The target was a DUF2750 domain-containing protein.

Target sequence: MKFIKKIMLNRPAEKRLVYFYSMVATDEQVWLLENKHGDLFVTEGDEDYEFLLPVWPSRSFAEMEAANLKKSYKAFNMPLSQFIDHLLVDLEEDGGAAAIFPSEKDTMVQTRKEIKEIIDQMND

Starting minibinder sequence: VKFDFEFDYDNPEEFERQFALGLEVLALLTNLVEQAALMIMLIRAGRQMYGDSGEVREMIAARLLSAEDPEFKREFDRRMREEYGLN

Predicted complex (target, then binder):
């Protein structure tokens, strides 16, 4: 239902963050965007990070963002453990961080440590 | 953080009462970890009860959203009655 997804995107970043964690913990996967060459879609960084890696709770939300981009990207999923233990390690070595379930209005940025701590607390 | 909700998967009326109670608790929580943990429990219960189809996933998402947005809840409930005869 398209109207549900639009309302979800308009919620405050904190609410989108909660939903993101609930979905990735349940499905044990994270959704990202890549181009035909396998390059990850990244966005401009801020005062704290050289660049940001957008991630989504589901394929449909990642596809909605891909449809808004001028360049061609497609959604793909990664196991949550690979995301935390491998991708985020490499990302942070390069000066990046994760942008969680982004919207034009606001987005919460999370580090590997923050993500791992929350996932671990939810599993205890 | 764990929640001690029991769901009756063999009694749809009781399951829906239990699920609705979970949504009421969710709407009262303010802690991120507690909110996410309860959402996980509700998502798993809904998928166990109704299956893991794309339609079921959207229905569960709508119910989670409805817990915190009364106007959305009203519109969603109206649509479900018109299209599927659901409450």
């Amino acid at each position: 239902m398209k109207f549900i997804k639009k309302i979800m995107l308009n919620r405050p970043a904190e609410k989108r963050l909660v939903y993101f964690y609930s979905m990735v913990a349940t499905d044990e996967q994270v959704w990202l965007l890549e181009n035909k060459h396998g390059d990850l879609f990244v966005t401009e960084g801020d005062e704290d990070y050289e660049f940001l890696l957008p991630v989504w709770p589901s394929r449909s939300f990642a596809e909605m963002e891909a449809a808004n981009l001028k360049k061609s990207y497609k959604a793909f999923n990664m196991p949550l453990s690979q995301f935390i233990d491998h991708l985020l390690v490499d990302l942070e070595e390069d000066g990046g961080a994760a942008a969680i379930f982004p919207s034009e209005k606001d987005t919460m940025v999370q580090t590997r440590k923050e993500i791992k701590e929350i996932i671990d607390q939810m599993n205890d | 953080v764990k929640f001690d909700f029991e769901f009756d998967y063999d009694n749809p009326e009781e399951f829906e009462r239990q699920f609705a109670l979970g949504l009421e608790v969710l709407a009262l929580l303010t802690n991120l970890v507690e909110q996410a943990a309860l959402m996980i429990m509700l998502i798993r219960a809904g998928r166990q009860m109704y299956g893991d189809s794309g339609e079921v996933r959207e229905m569960i998402a709508a119910r989670l959203l409805s817990a915190e947005d009364p106007e959305f809840k009203r519109e969603f409930d109206r649509r479900m009655r018109e299209e599927y005869g659901l409450n």

All structures and binding outcomes described here were computed, and none was measured in an assay.

## Step 1: Ile43

Binder isoleucine 43, which sat in helix 2 and grazed target Ser22, Met23 and Thr26, was changed to valine. Predicted binding under this substitution was severely impaired, and the starting sequence remained the working design. Val43 kept marginal contact with target Met23 and Thr26 but no longer reached Ser22. The shorter side chain may have underfilled the site, although so small a contact change hardly explained the size of the loss.

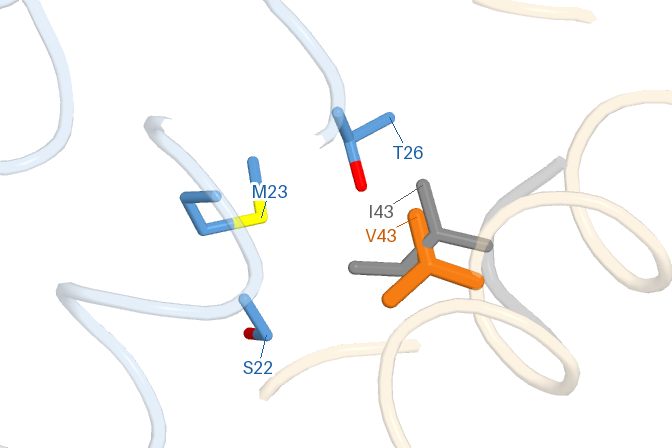
Isoleucine 43 (gray, old) to valine (orange, new), with target Ser22, Met23 and Thr26 (blue). Throughout, dashed lines are the polar contacts of just the one model drawn; only those that persist from model to model count as bonds in the text.

## Step 2: Arg44

Binder arginine 44, in light contact with target Ala25 and Thr26, was changed to proline. The substitution was predicted to be strongly unfavorable and was dropped. The variant could not be placed reliably on the target. Proline lacks a backbone amide hydrogen and probably disrupted helix 2.

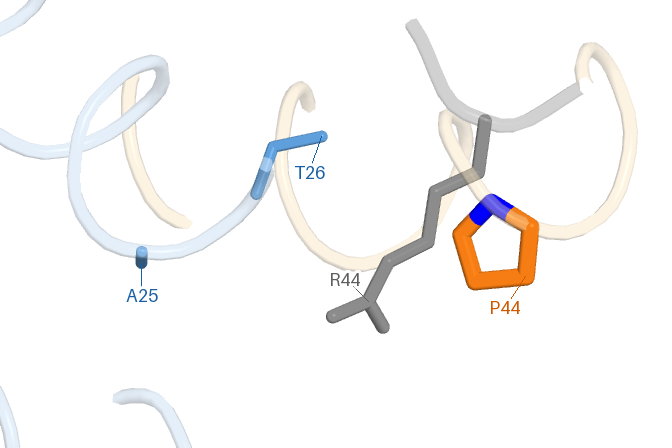
Arginine 44 to proline, with the variant superimposed on the earlier pose beside target Ala25 and Thr26.

## Step 3: Lys2

Lysine 2, in the binder's N-terminal loop and just within reach of target Asp124, was changed to histidine. In this binder, the substitution did not appreciably alter predicted binding, and lysine was retained. His2 made no persistent target contact, suggesting that the lysine's positive charge had contributed little.

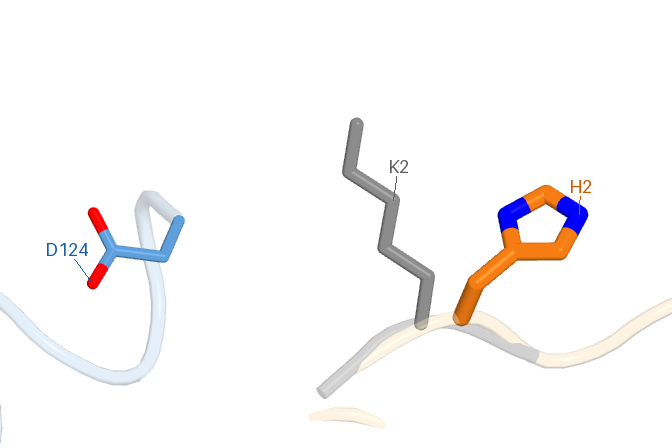
Lysine 2 to histidine, with target Asp124.

## Step 4: Ile40

Binder isoleucine 40, which packed from helix 2 against target Ser22, Ala25 and Met122, was changed to alanine. The change seemed to help predicted binding greatly, and the variant became the working design. Ala40 touched only target Ser22, while binder Ala36 gained contact with target Tyr21. The bulky isoleucine may have kept the helix from settling against the target, and alanine's high helix propensity may also have helped.

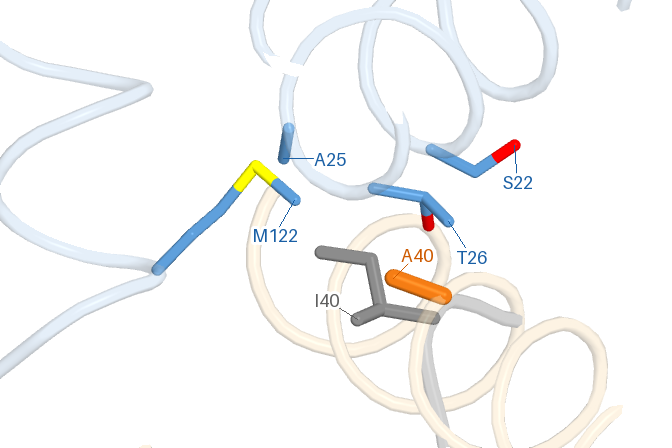
Isoleucine 40 to alanine, with target Ser22, Ala25, Thr26 and Met122.

## Step 5: Gly54

Binder glycine 54, a helix 3 residue without stable target contacts, was changed to glutamate. Modelled binding was preserved, and the substitution was not carried forward. Glu54 formed a salt bridge with target Lys5, but binder Phe72 lost target Phe3 and Ile4, and binder Phe76 lost target Met1. The lost packing may have offset the new charge pair.

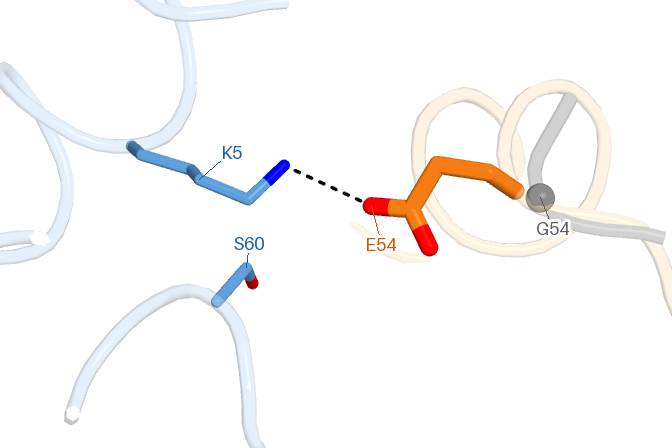
Glycine 54 to glutamate, with target Lys5 and Ser60.

## Step 6: Met39

Binder methionine 39, in helix 2 against target Val18, Tyr19 and Ser22, was changed to isoleucine. The predicted effect was negligible, and methionine stayed. Ile39 kept only the Ser22 contact. Elsewhere, binder Leu32 gained target Tyr21 and binder Phe76 lost target Met1. Repacking along the helix possibly compensated for isoleucine's shorter reach.

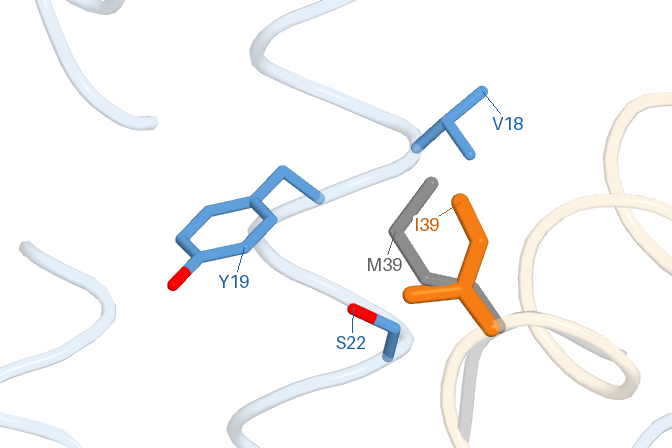
Methionine 39 to isoleucine, with target Val18, Tyr19 and Ser22.

## Step 7: Leu32

Binder leucine 32, a helix 2 residue resting on target Leu17 and Ile118, was changed to tyrosine. In this binder, tyrosine left computed binding much the same and was not adopted. Tyr32 lay against target Leu17 and Val18, while binder Phe72 lost target Phe3. The ring apparently traded one hydrophobic partner for a comparable one.

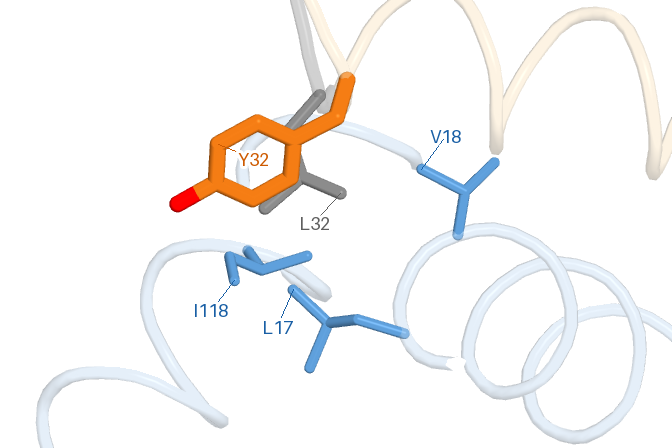
Leucine 32 to tyrosine, with target Leu17, Val18 and Ile118.

## Step 8: Gln18

Binder glutamine 18, in helix 1 and without a regular target partner, was changed to glutamate. The change seemed to do nothing to predicted binding and was set aside. Glu18 likewise stayed clear of the target, which probably explained the tolerance. The salt bridge from binder Glu68 to target Lys15 and the packing of binder Phe72 against target Phe3 disappeared at no evident cost.

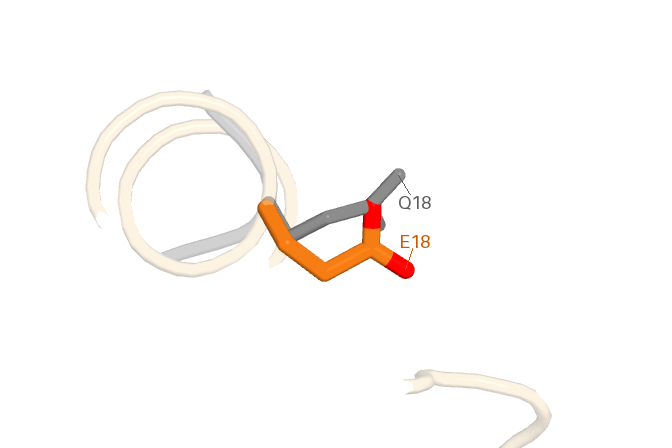
Glutamine 18 to glutamate, with no target residue near enough to be drawn.

## Step 9: Leu32

Binder leucine 32, still against target Leu17 and Ile118, was changed to valine. Binding was predicted to be preserved, and the working design kept leucine. Val32 contacted target Val18 instead, and binder Phe72 again lost target Phe3. This hydrophobic patch appeared to accept a smaller side chain as readily as a larger one.

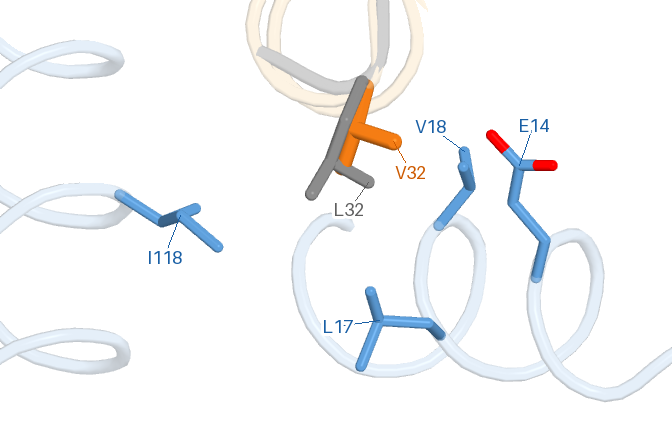
Leucine 32 to valine, with target Glu14, Leu17, Val18 and Ile118.

## Step 10: Phe76

Binder phenylalanine 76, which reached from helix 4 to target Met1, Phe3 and Ile4, was changed to tyrosine. The substitution was computed to be favorable and entered the working design. Tyr76 held target Phe3 and Ile4 but released Met1. Binder Asp69 gained a salt bridge with target Arg11 and packed against target Lys15. Binder Glu58 exchanged its hydrogen bond to the target Met1 backbone for contact with Ile4, and binder Phe72 lost target Phe3. No target hydrogen bond appeared for the new hydroxyl, so the benefit may have come from these surrounding adjustments.

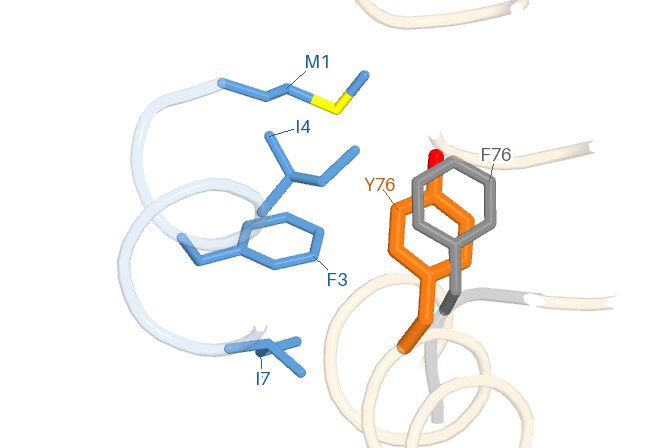
Phenylalanine 76 to tyrosine, with the old binder superimposed on the new pose beside target Met1, Phe3, Ile4 and Ile7.

## Step 11: Leu65

Binder leucine 65, in helix 3 against target Met8 and Arg11, was changed to methionine. In this binder, methionine made little difference to expected binding and was not kept. Met65 retained both partners and added target Tyr19. Binder Ala61 gained target Met8 and Tyr19, and binder Glu58 regained its hydrogen bond to target Met1, but binder Phe72 lost target Ile4. Leucine probably already filled the site adequately.

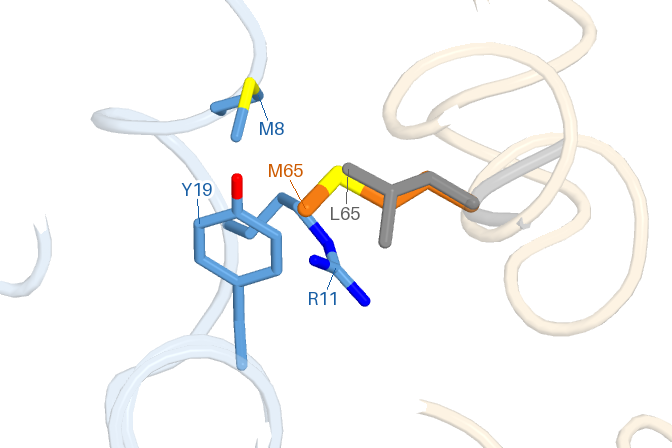
Leucine 65 to methionine, with target Met8, Arg11 and Tyr19.

## Step 12: Val1

Binder valine 1, whose backbone hydrogen-bonded to that of target Asp124, was changed to methionine. The change seemed neutral in the predictions, so valine remained. The methionine made the same bond, consistent with a main-chain interaction that depended little on the side chain.

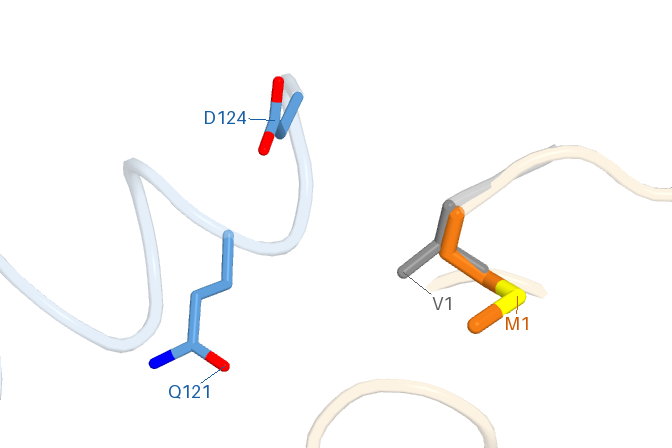
Valine 1 to methionine, with target Gln121 and Asp124.

## Step 13: Ile43

Binder isoleucine 43, by now packed against target Ser22, was changed to glutamine. Computed binding was maintained, and the working design was unchanged. Gln43 hydrogen-bonded to target Ser22 and lay against Met23. Binder Glu58 recovered its bond to target Met1 and binder Ala61 reached target Tyr19, whereas binder Gln35, Met39 and Phe72 lost target Val18, Tyr19 and Ile4, respectively. The contrast with valine suggested that reach mattered more than hydrophobicity here, although valine had been tested in an earlier background.

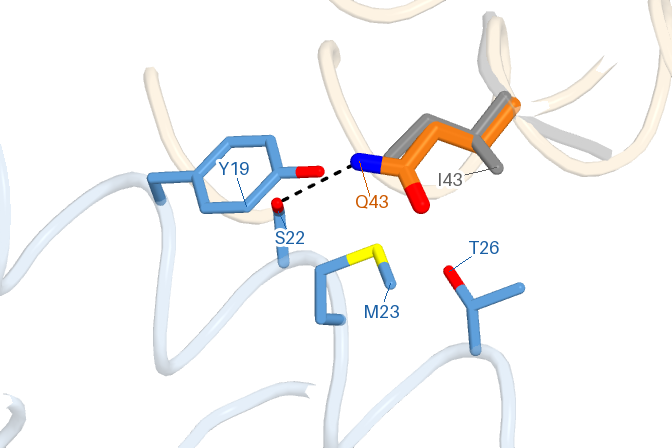
Isoleucine 43 to glutamine, with target Tyr19, Ser22, Met23 and Thr26.

## Step 14: Glu58

Binder glutamate 58, in helix 3 and touching target Met1 and Ile4, was changed to methionine. No clear effect on binding was predicted, and glutamate was retained. Met58 packed against target Ile4 and Lys5. Binder Met59 and Ala61 picked up target Met1 and Met8, respectively, while binder Phe72 lost target Ile4. The negative charge thus appeared dispensable when a side chain of similar length supplied the packing.

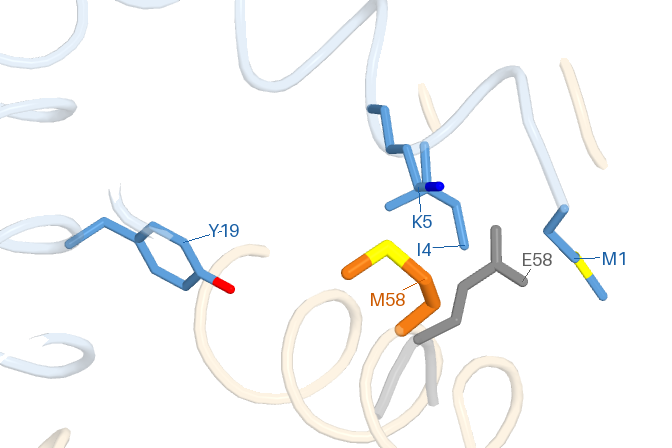
Glutamate 58 to methionine, with target Met1, Ile4, Lys5 and Tyr19.

## Step 15: Leu32

Binder leucine 32, in contact with target Leu17 and Ile118, was changed to methionine. In this binder, the substitution did not noticeably alter modelled binding and was not adopted. Met32 kept both partners and added target Val18 and Tyr21, while binder Gln35 lost target Val18. As with tyrosine and valine, the patch seemed indifferent to side-chain shape.

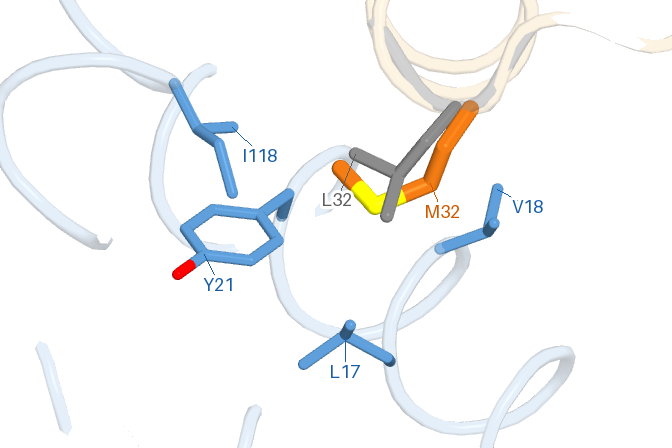
Leucine 32 to methionine, with target Leu17, Val18, Tyr21 and Ile118.

## Step 16: Arg79

Binder arginine 79, in helix 4 against target Phe3, was changed to alanine. The change seemed to leave predicted binding where it was, and arginine stayed. Ala79 still touched target Phe3, and binder Val33 gained target Ile118. The contact at position 79 probably required neither the length nor the charge of arginine.

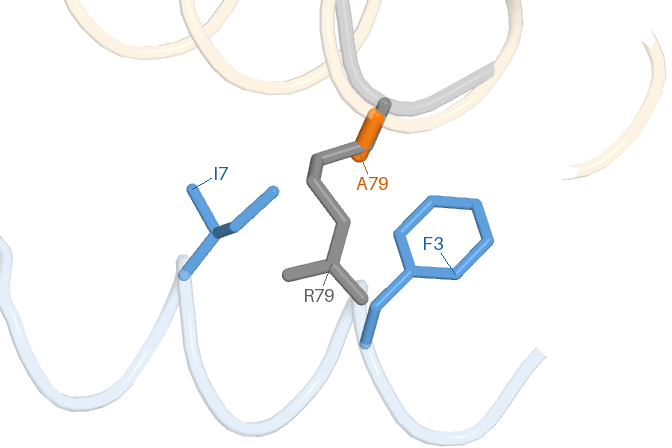
Arginine 79 to alanine, with target Phe3 and Ile7.

## Final design and target preferences

The best design of the series was that of step 10, which carried isoleucine 40 to alanine and phenylalanine 76 to tyrosine. Its predicted binding was far better than that of the starting design, and its interface was modelled with confidence.

Final sequence: VKFDFEFDYDNPEEFERQFALGLEVLALLTNLVEQAALMAMLIRAGRQMYGDSGEVREMIAARLLSAEDPEFKREYDRRMREEYGLN

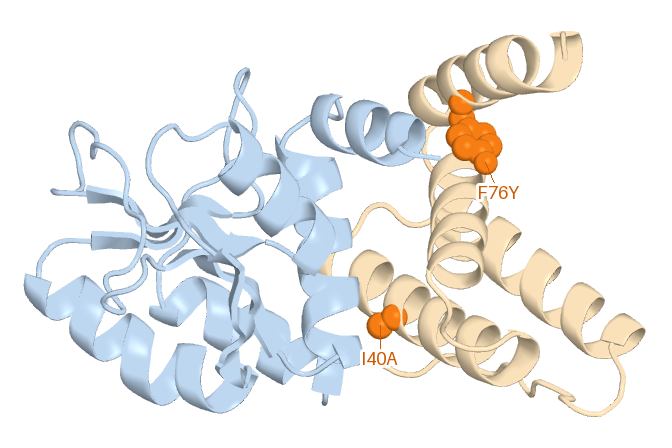
The final complex, with the target in pale blue, the binder in pale orange and the substituted Ala40 and Tyr76 side chains as orange spheres.

The predictions favored a largely hydrophobic face on binder helix 2, with Leu32, Val33, Ala36 and Met39 covering target Leu17, Val18, Tyr19, Tyr21, Ile118 and Met122. Opposite target Ser22, they preferred a small residue at position 40 and a side chain larger than valine at position 43, where isoleucine and glutamine both served. Position 32 accepted nonpolar or aromatic side chains of varied size.

On binder helix 4, aromatic Phe72 and Tyr76 covered target Phe3, Ile4 and Ile7, with tyrosine preferred to phenylalanine at position 76. Leucine or methionine at binder position 65 suited target Met8. Salt bridges joined binder Arg47 to target Asp27, binder Glu68 to target Arg11 and Lys15, and binder Asp69 to target Arg11, although none of these binder positions was varied.

The predictions argued against isoleucine's bulk at position 40, shortening position 43 to valine, and proline at position 44 within the contacting helix. Additional contacts alone, as at positions 32, 54 and 65, were not enough to improve predicted binding.